Tuning an antibody against TssD

The target is TssD, a type VI secretion system tube protein from Spirosomataceae: MAKAVLDIAGAKYDVLSYSIGYSRGVDSKGRPGGNVQGGELNMTIDAPFTTDLAVQMVNKGHIPIPTGTITISKSEEDGGKLKDIIFTDGFLTGYSESFSAFGGDNITLGITIHAQKIKNGEAEQVNDWPVDTYK

The starting antibody Fv, numbered sequentially along its heavy (H:) and light (L:) chains, with target residues left unprefixed: VH: EVQLVESGGGLVQPGGSLRLSCAASEITISDYWMRWVRQAPGKGLEWVSDIFTNGYISYADSVKGRFSISRDNSKNTMYLQMSDLRAEDTAVYYCARGSGPEYYIFDVWGQGTTVTVSS VL: DIQMTQSPASLSASVGDRVTISCQASQDIGIFLNWYQHKPGRAPKLLIFDASTLHTGVPSRFSGSGSGTHFTLTISSLQPEDIATYYCLQSVRMPGTFGGGTKVEIK

Predicted starting complex, target first:
């Protein structure tokens, strides 16, 4: 059974699910065009009762997260690492929060991260953002 | 209480090498954003290097290529390996820890270790 | 890199005086500015984080204010033990940067 943990500079969150997708436009003749699009990191996390990510979204939305990592590992094999997803200069662009008193007594967060650099295993996407607009 | 203790400072000639240590107690250093900061005589505090929990590292331009930050989790110790030392590297060197949930707040510092680079 | 400009570079005041130190950031850092007290031979000590929040154990005569690019540290009634150099620090826009420091002395 695999598990995933999000680490933002020491703040750790259990990742219930994540997705990242890439695409590229195709011209009218079916040829690929343009730069790779996507790399948006979407997650559902099982967060403790804290406000750190809400503060990041609402109050620090224009200030990048320096770096963060999602580590996917095998919990049954003493945490043998399967893959890292590492981002640098990340921004929360989506935040949703859900609480239910039934079944699961935890807060579940849906978050979306876009980053200046994101490395998914060996695949690296670097966005050419002007430094004076995000740093 | 959480403590950071620097060691390894001393007198060294220009071009020499020195390794500083930052030993932590009551915390696991790999769980925190860790930092080296220095203060040259008569000057203010100056950032030197960071190491993040995921191993991402950054250096001040003035030390890039000469200094190397690392940690040894089995000894709960962070290191700063300094090479090609110059007179302007003379300073008291401090290590500091970022707080957990509010990582950008550096709330625990060591007492410092003194490095003197002179002939 | 964000430049942090502190003023004044030094000051002298009498015990009981109100002291104000300013810090200017070259770019917007929100409220995310921290203040440190540093005495020679000692570890730097966190006084105030997030512009205005007093760190545990810090005397209430210390206060901070500001947001965006302009911040102040105030000591409402200067005491002899407040002789130190005071630094502002931001660590939210990498790399972390300090102000030049303000040396506070008693007349």
């Amino acid at each position: 059974m695999a598990k995933a943990v999000l680490d933002i500079a020491g703040a750790k969150y259990d990742v219930l699910s994540y997705s990242i997708g890439y695409s590229r436009g195709v011209d009218s003749k079916g040829r690929p065009g343009g730069n790779v699009q996507g790399g948006e990191l979407n997650m559902t996390i099982d967060a403790p009762f804290t406000t750190d990510l809400a503060v990041q979204m609402v109050n620090k939305g224009h200030i990048p997260i320096p770096t963060g990592t999602i580590t996917i590992s095998k919990s049954e094999e003493d945490g043998g690492k399967l893959k890292d997803i590492i981002f640098t200069d990340g921004f929360l662009t989506g935040y949703s929060e859900s609480f239910s008193a039934f079944g699961g007594d935890n807060i579940t967060l849906g978050i979306t991260i876009h980053a200046q650099k994101i490395k998914n295993g060996e695949a690296e996407q670097v966005n050419d953002w002007p430094v004076d607009t995000y740093k | 209480e959480v403590q950071l203790v620097e060691s390894g400072g001393g007198l060294v000639q220009p071009g020499g090498s020195l390794r500083l240590s930052c030993a932590a107690s009551e915390i696991t250093i790999s769980d925190y954003w860790m930092r080296w900061v220095r203060q040259a005589p008569g000057k203010g505090l100056e950032w030197v290097s960071d190491i993040f929990t995921n191993g991402y590292i950054s250096y001040a331009d003035s030390v890039k290529g000469r200094f190397s930050i690392s940690r040894d989790n089995s000894k709960n110790t962070m290191y700063l390996q300094m090479s090609d030392l110059r007179a302007e590297d003379t300073a008291v060197y401090y290590c500091a820890r970022g707080s957990g949930p509010e990582y950008y707040i550096f709330d625990v510092w060591g007492q410092g270790t003194t490095v003197t680079v002179s002939s | 890199d964000i430049q942090m400009t502190q003023s004044p570079a030094s000051l002298s005041a009498s015990v009981g005086d109100r002291v104000t130190i300013s810090c200017q950031a070259s770019q917007d850092i929100g409220i995310f500015l921290n203040w440190y007290q540093h005495k020679p031979g000692r570890a730097p000590k966190l006084l105030i984080f997030d512009a205005s929040t007093l760190h545990t154990g810090v005397p209430s005569r210390f206060s901070g204010s500001g947001s965006g690019t302009h911040f102040t540290l105030t000591i409402s009634s200067l005491q002899p033990e407040d002789i130190a150099t005071y630094y502002c620090l931001q660590s939210v826009r990498m790399p972390g940067t300090f102000g030049g420091g303000t040396k506070v002395e008693i007349k």

All structures and binding effects here are computed, not measured.

Round 1 makes H:Tyr103Leu and L:Met94Leu. The tyrosine rests against Ile8, Ala9 and Pro66, and the methionine against Pro66. What is the predicted net effect on binding?

Result: a predicted gain, making this the parent for further substitutions. L:Leu94 keeps Pro66, while H:Leu103 trades it for Asp52, which it hydrogen-bonds through its backbone. The antibody shifts, bringing H:Trp33 onto Ala9 and H:Asp31 to Lys12, so the benefit may lie in better overall seating.

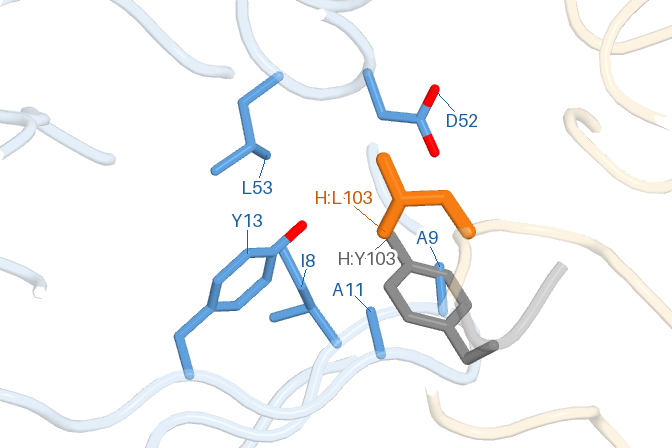
H:Tyr103Leu near Ile8, Ala9 and Asp52, with the old side chain gray, the new orange and target residues blue. Each close-up shows one of several predicted models, with close polar atoms joined by dashes; the text follows the consensus of the predictions, so the two can differ.

Round 2 pairs H:Tyr104Phe with L:Gly30Arg. The tyrosine touches and hydrogen-bonds Ala9 and Gln56; the glycine grazes Val55, Asn59 and Lys60. Would this hurt the modelled grip?

Result: yes, predicted binding weakens sharply. No reliable binding arrangement emerges, so contacts cannot explain why. The missing hydroxyl may matter, as may a bulky positive side chain near Lys60.

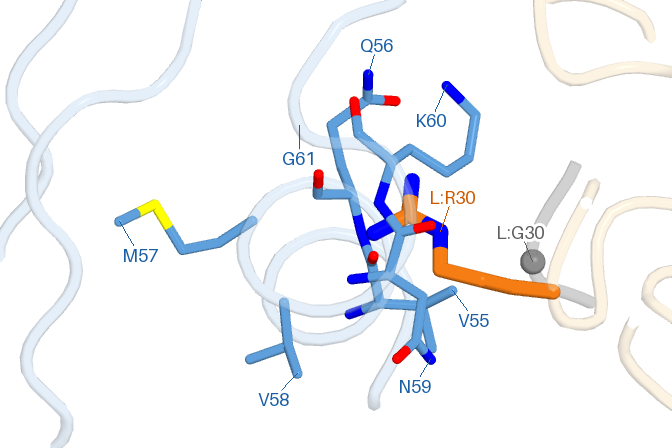
L:Gly30Arg overlaid on the parent's pose, near Val55, Asn59 and Lys60.

Round 3 tries H:Gly100Lys, H:Glu102Tyr and L:Arg93Thr. The glycine shares a backbone hydrogen bond with Lys12, the glutamate sits near the like-charged Asp52, and the arginine lies against Ile63 and Lys135. Does the trio enhance predicted binding?

Result: no, it reduces predicted binding. The antibody moves, H:Lys100 only brushes Gly10 and Ala11, and the other two new residues make no lasting contact. Those losses probably outweigh any relief of charge repulsion.

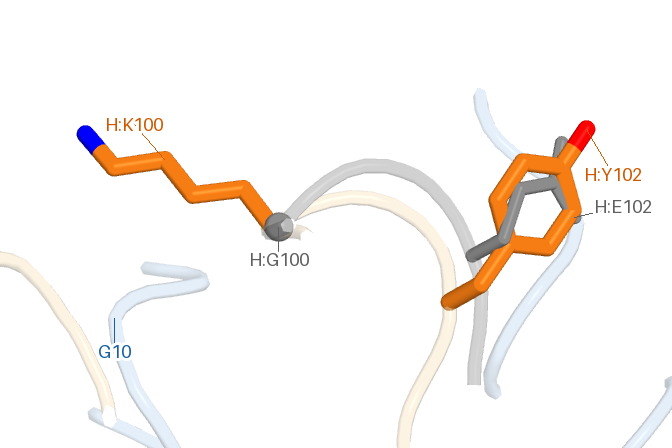
H:Glu102Tyr and H:Gly100Lys, shown with Gly10.

Round 4 makes L:Ile29Trp and L:Phe32Asn. The isoleucine just reaches Lys60, while the phenylalanine covers Asp52, Val55, Gln56 and Lys60. Is the variant expected to bind any differently?

Result: yes, it is predicted to bind far more weakly. L:Trp29 meets His62 and Ile63, but L:Asn32 offers only a hydrogen bond to Lys60, and L:Ile31 loses Val55. A small polar group may be a poor replacement for broad nonpolar contact.

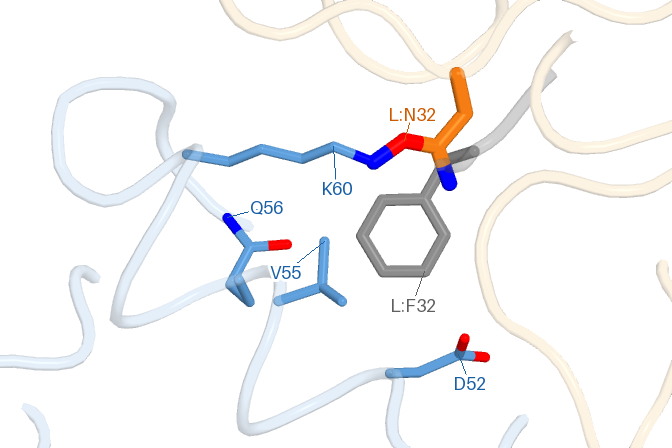
L:Phe32Asn beside Asp52, Val55, Gln56 and Lys60.

Round 5 combines H:Phe52Arg with L:Phe32Ala. The first ring sits on Pro66 and Thr67, the second on Asp52, Val55, Gln56 and Lys60. Does modelled binding improve?

Result: no, the prediction is much worse, and the antibody cannot be placed with confidence. Removing nonpolar contact from both chains at once is a plausible cause.

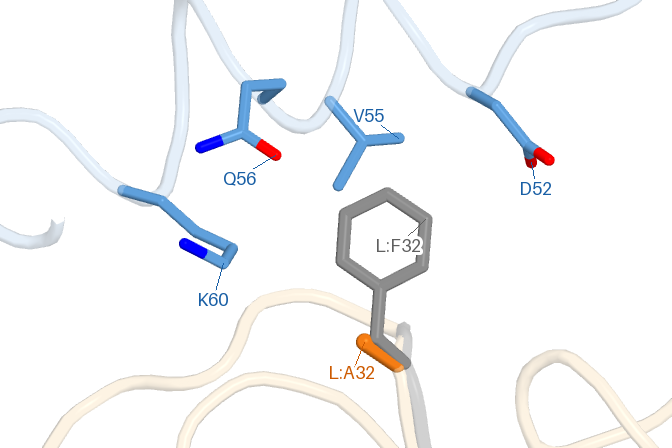
L:Phe32Ala overlaid on the parent's pose, near Val55, Gln56 and Lys60.

Round 6 brings H:Gly100Val, H:Pro101Val and L:Phe32Trp. The glycine bonds to Lys12's backbone, the proline skims Gly10 and Ala11, and the phenylalanine covers the same patch around Val55 and Lys60. Is the antibody predicted to become less effective?

Result: no, it is predicted to bind more effectively and becomes the parent. In a shifted pose, H:Val100 meets Gly10, H:Val101 grazes Asp52, and L:Trp32 spans Asn59, Lys60, His62 and Ile63. H:Trp33 gains Pro66 and H:Tyr104 gains Lys60. The added packing seems to offset the lost bonds to Lys12.

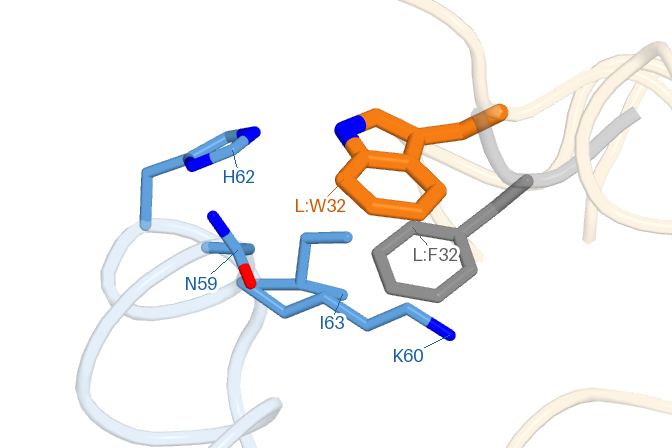
L:Phe32Trp beside Asn59, Lys60, His62 and Ile63.

Round 7 makes L:Trp32Leu and L:Val92Phe. The tryptophan touches Asn59, Lys60, His62 and Ile63, and the valine touches Ile63. What is the net effect in the model?

Result: a predicted gain in binding, and a new parent. L:Leu32 keeps only Lys60, while L:Phe92 lies against His62 and hydrogen-bonds it through its own backbone. Shrinking one side chain may make room for a better-placed ring on the other.

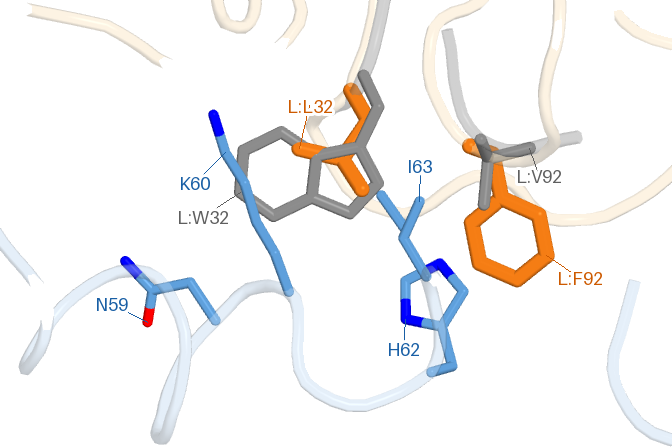
L:Trp32Leu and L:Val92Phe near Lys60, His62 and Ile63.

Round 8 tests H:Phe52Val and H:Tyr104Trp. The phenylalanine rests on Pro66 and Thr67. The tyrosine lies against Gln56, Lys60 and Ile63, hydrogen-bonding Gln56 and the backbones of Ile63 and Pro64. Would the modelled grip suffer?

Result: yes, predicted binding weakens greatly. H:Trp104 touches more residues but loses both bonds to the target backbone, while H:Val52 and L:Leu94 let go of Pro66. Extra bulk apparently cannot make up for these specific contacts.

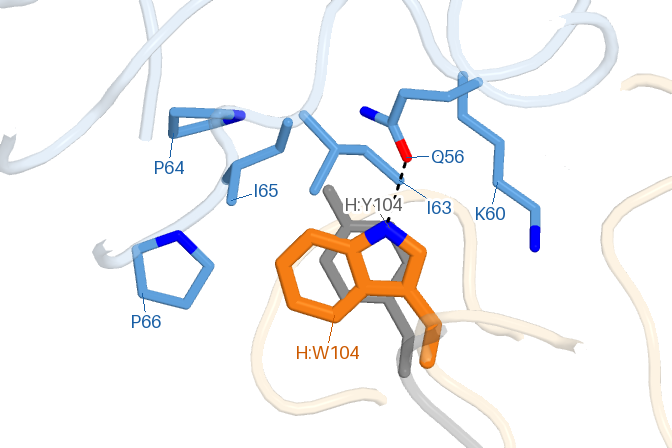
H:Tyr104Trp among Gln56, Lys60, Ile63, Pro64 and Pro66.

Round 9 restores starting residues with H:Val100Gly, H:Val101Pro and H:Leu103Tyr. In the parent, these touch Gly10, Asp52 (lightly) and Ile8, respectively. Does this enhance predicted binding?

Result: no, predicted binding drops steeply. H:Gly100 only grazes Ala9, H:Pro101 meets Ala11 and Asp52, and H:Tyr103 reaches Ile65, Pro66 and the Pro64 backbone. Meanwhile H:Tyr104 loses Gln56 and H:Trp33 loses Ala9, suggesting that the restored loop unsettles its neighbours.

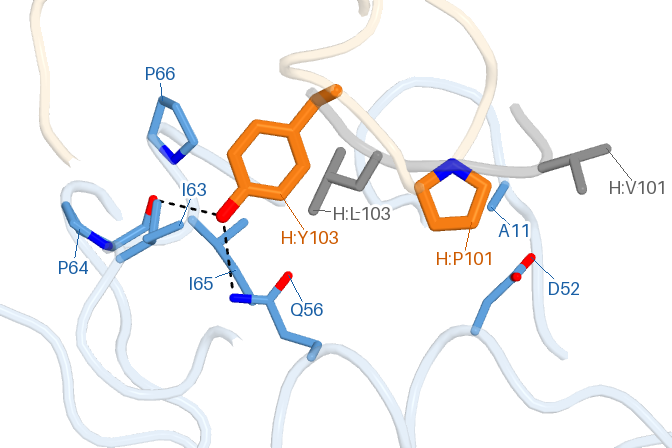
H:Leu103Tyr and H:Val101Pro near Ala11, Asp52, Pro64 and Pro66.

Round 10 makes H:Asp31Met and H:Trp33Tyr. The aspartate brushes Gly10, and the tryptophan bridges Ala9 and Pro66. Would computed binding differ from the parent's?

Result: yes, it is predicted to be much weaker. There is no dependable structure to inspect, though a smaller ring might fail to span Ala9 and Pro66.

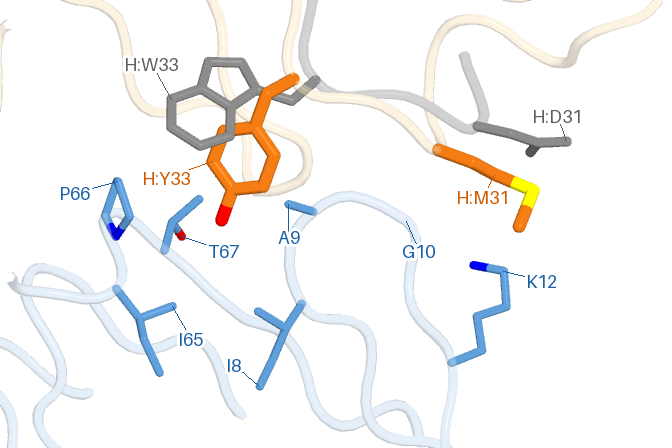
H:Trp33Tyr and H:Asp31Met overlaid on the parent's pose, near Ala9, Gly10 and Pro66.

Round 11 pairs H:Phe52Trp with L:Leu32Phe, replacing the ring on Pro66 and Thr67 and the leucine on Lys60. Does modelled binding go up?

Result: no, it is predicted to be far worse. H:Trp52 adds Ala9 and L:Phe32 adds Val55 and Asn59, but H:Tyr104 loses its bonds to the target backbone and L:Leu94 leaves Pro64. The larger rings may push those contacts out of alignment.

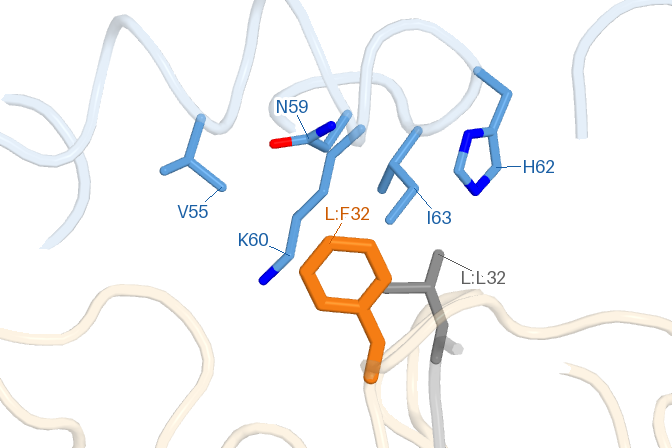
L:Leu32Phe beside Val55, Asn59 and Lys60.

Round 12 combines H:Asn54Asp with L:Leu32Phe. The asparagine hydrogen-bonds Thr67 and Thr69, and the leucine touches Lys60. Is the antibody expected to bind less effectively?

Result: yes, far less effectively in the prediction, with its placement left uncertain. Aspartate adds charge and lacks asparagine's side-chain hydrogen-bond donor, which may suit the threonines poorly, although L:Phe32 could also be responsible.

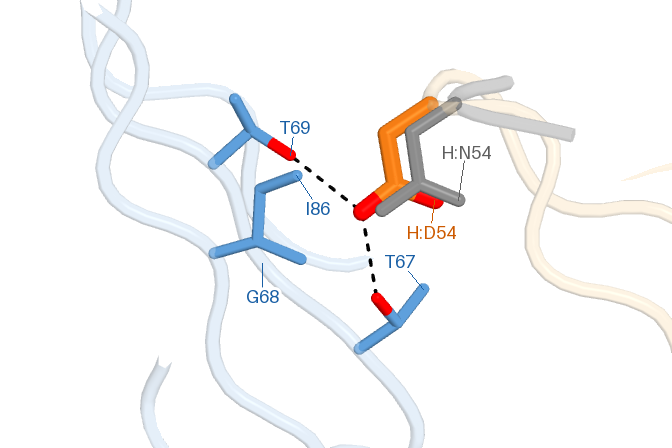
H:Asn54Asp near Thr67, Thr69 and Ile86.

Round 13 tries L:Leu32Val and L:Leu94Ile. The first leucine contacts Lys60, the second Ile63, Pro64 and Pro66. What is the predicted net effect?

Result: a loss in predicted binding. L:Val32 adds Ile63, but L:Ile94 keeps only Pro64, and H:Tyr104 loses its bond to Ile63. Side chains that branch nearer the backbone may fit this surface less well.

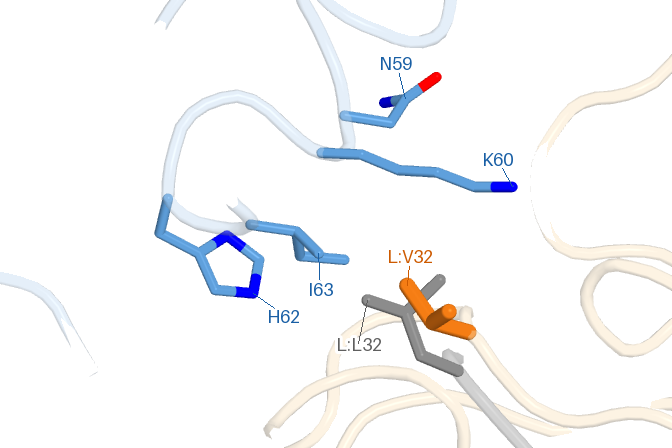
L:Leu32Val beside Lys60 and Ile63.

Round 14 makes H:Phe52Tyr, H:Thr53His and L:Phe92Gln. H:Phe52 rests on Pro66 and Thr67, the threonine hydrogen-bonds Asp7 and touches Ala9, and L:Phe92 holds His62. Does the combination enhance computed binding?

Result: no, computed binding falls heavily. Without a trustworthy pose, crowding near Asp7 and lost packing on His62 remain guesses.

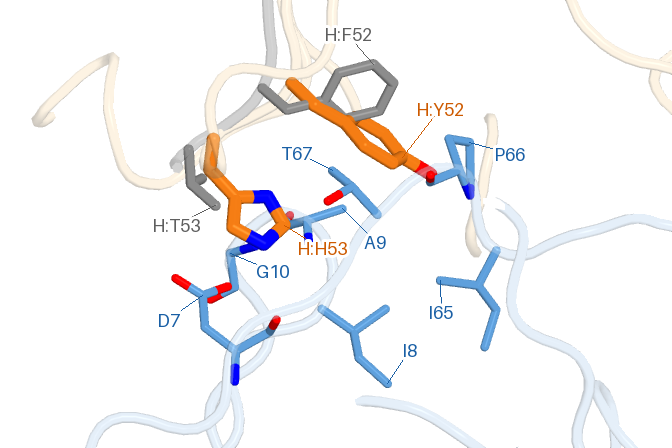
H:Thr53His and H:Phe52Tyr overlaid on the parent's pose, near Asp7, Ala9, Pro66 and Thr67.

The best design comes from round 7 and is predicted to bind far better than the start. It carries H:Gly100Val, H:Pro101Val, H:Tyr103Leu, L:Phe32Leu, L:Val92Phe and L:Met94Leu: VH: EVQLVESGGGLVQPGGSLRLSCAASEITISDYWMRWVRQAPGKGLEWVSDIFTNGYISYADSVKGRFSISRDNSKNTMYLQMSDLRAEDTAVYYCARGSVVELYIFDVWGQGTTVTVSS VL: DIQMTQSPASLSASVGDRVTISCQASQDIGILLNWYQHKPGRAPKLLIFDASTLHTGVPSRFSGSGSGTHFTLTISSLQPEDIATYYCLQSFRLPGTFGGGTKVEIK

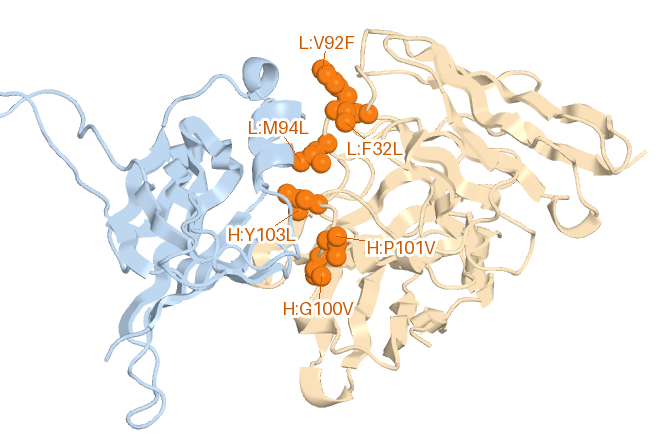
The final complex, with TssD pale blue, the antibody pale orange and changed side chains as orange spheres.

Substitutions always came in groups, so individual preferences are inferred. The predictions favor nonpolar cover over two TssD stretches, Ile8 to Gly10 and His62 to Pro66: aromatic rings at H:Trp33, H:Phe52 and L:Phe92, and aliphatic side chains at H:Val100, H:Leu103 and L:Leu94.

They also favor precise polar partners: H:Tyr104 for Gln56 and the Ile63 and Pro64 backbone, H:Thr53 for Asp7, and neutral H:Asn54 for Thr67 and Thr69. Lys60 takes a salt bridge from L:Asp50 and packing from L:Leu32, whose size appears to suit its pairing with L:Phe92.

The predictions argue against replacing H:Phe52, putting very small or polar residues at L:32, and gaining packing at the cost of H:Tyr104's hydrogen bonds.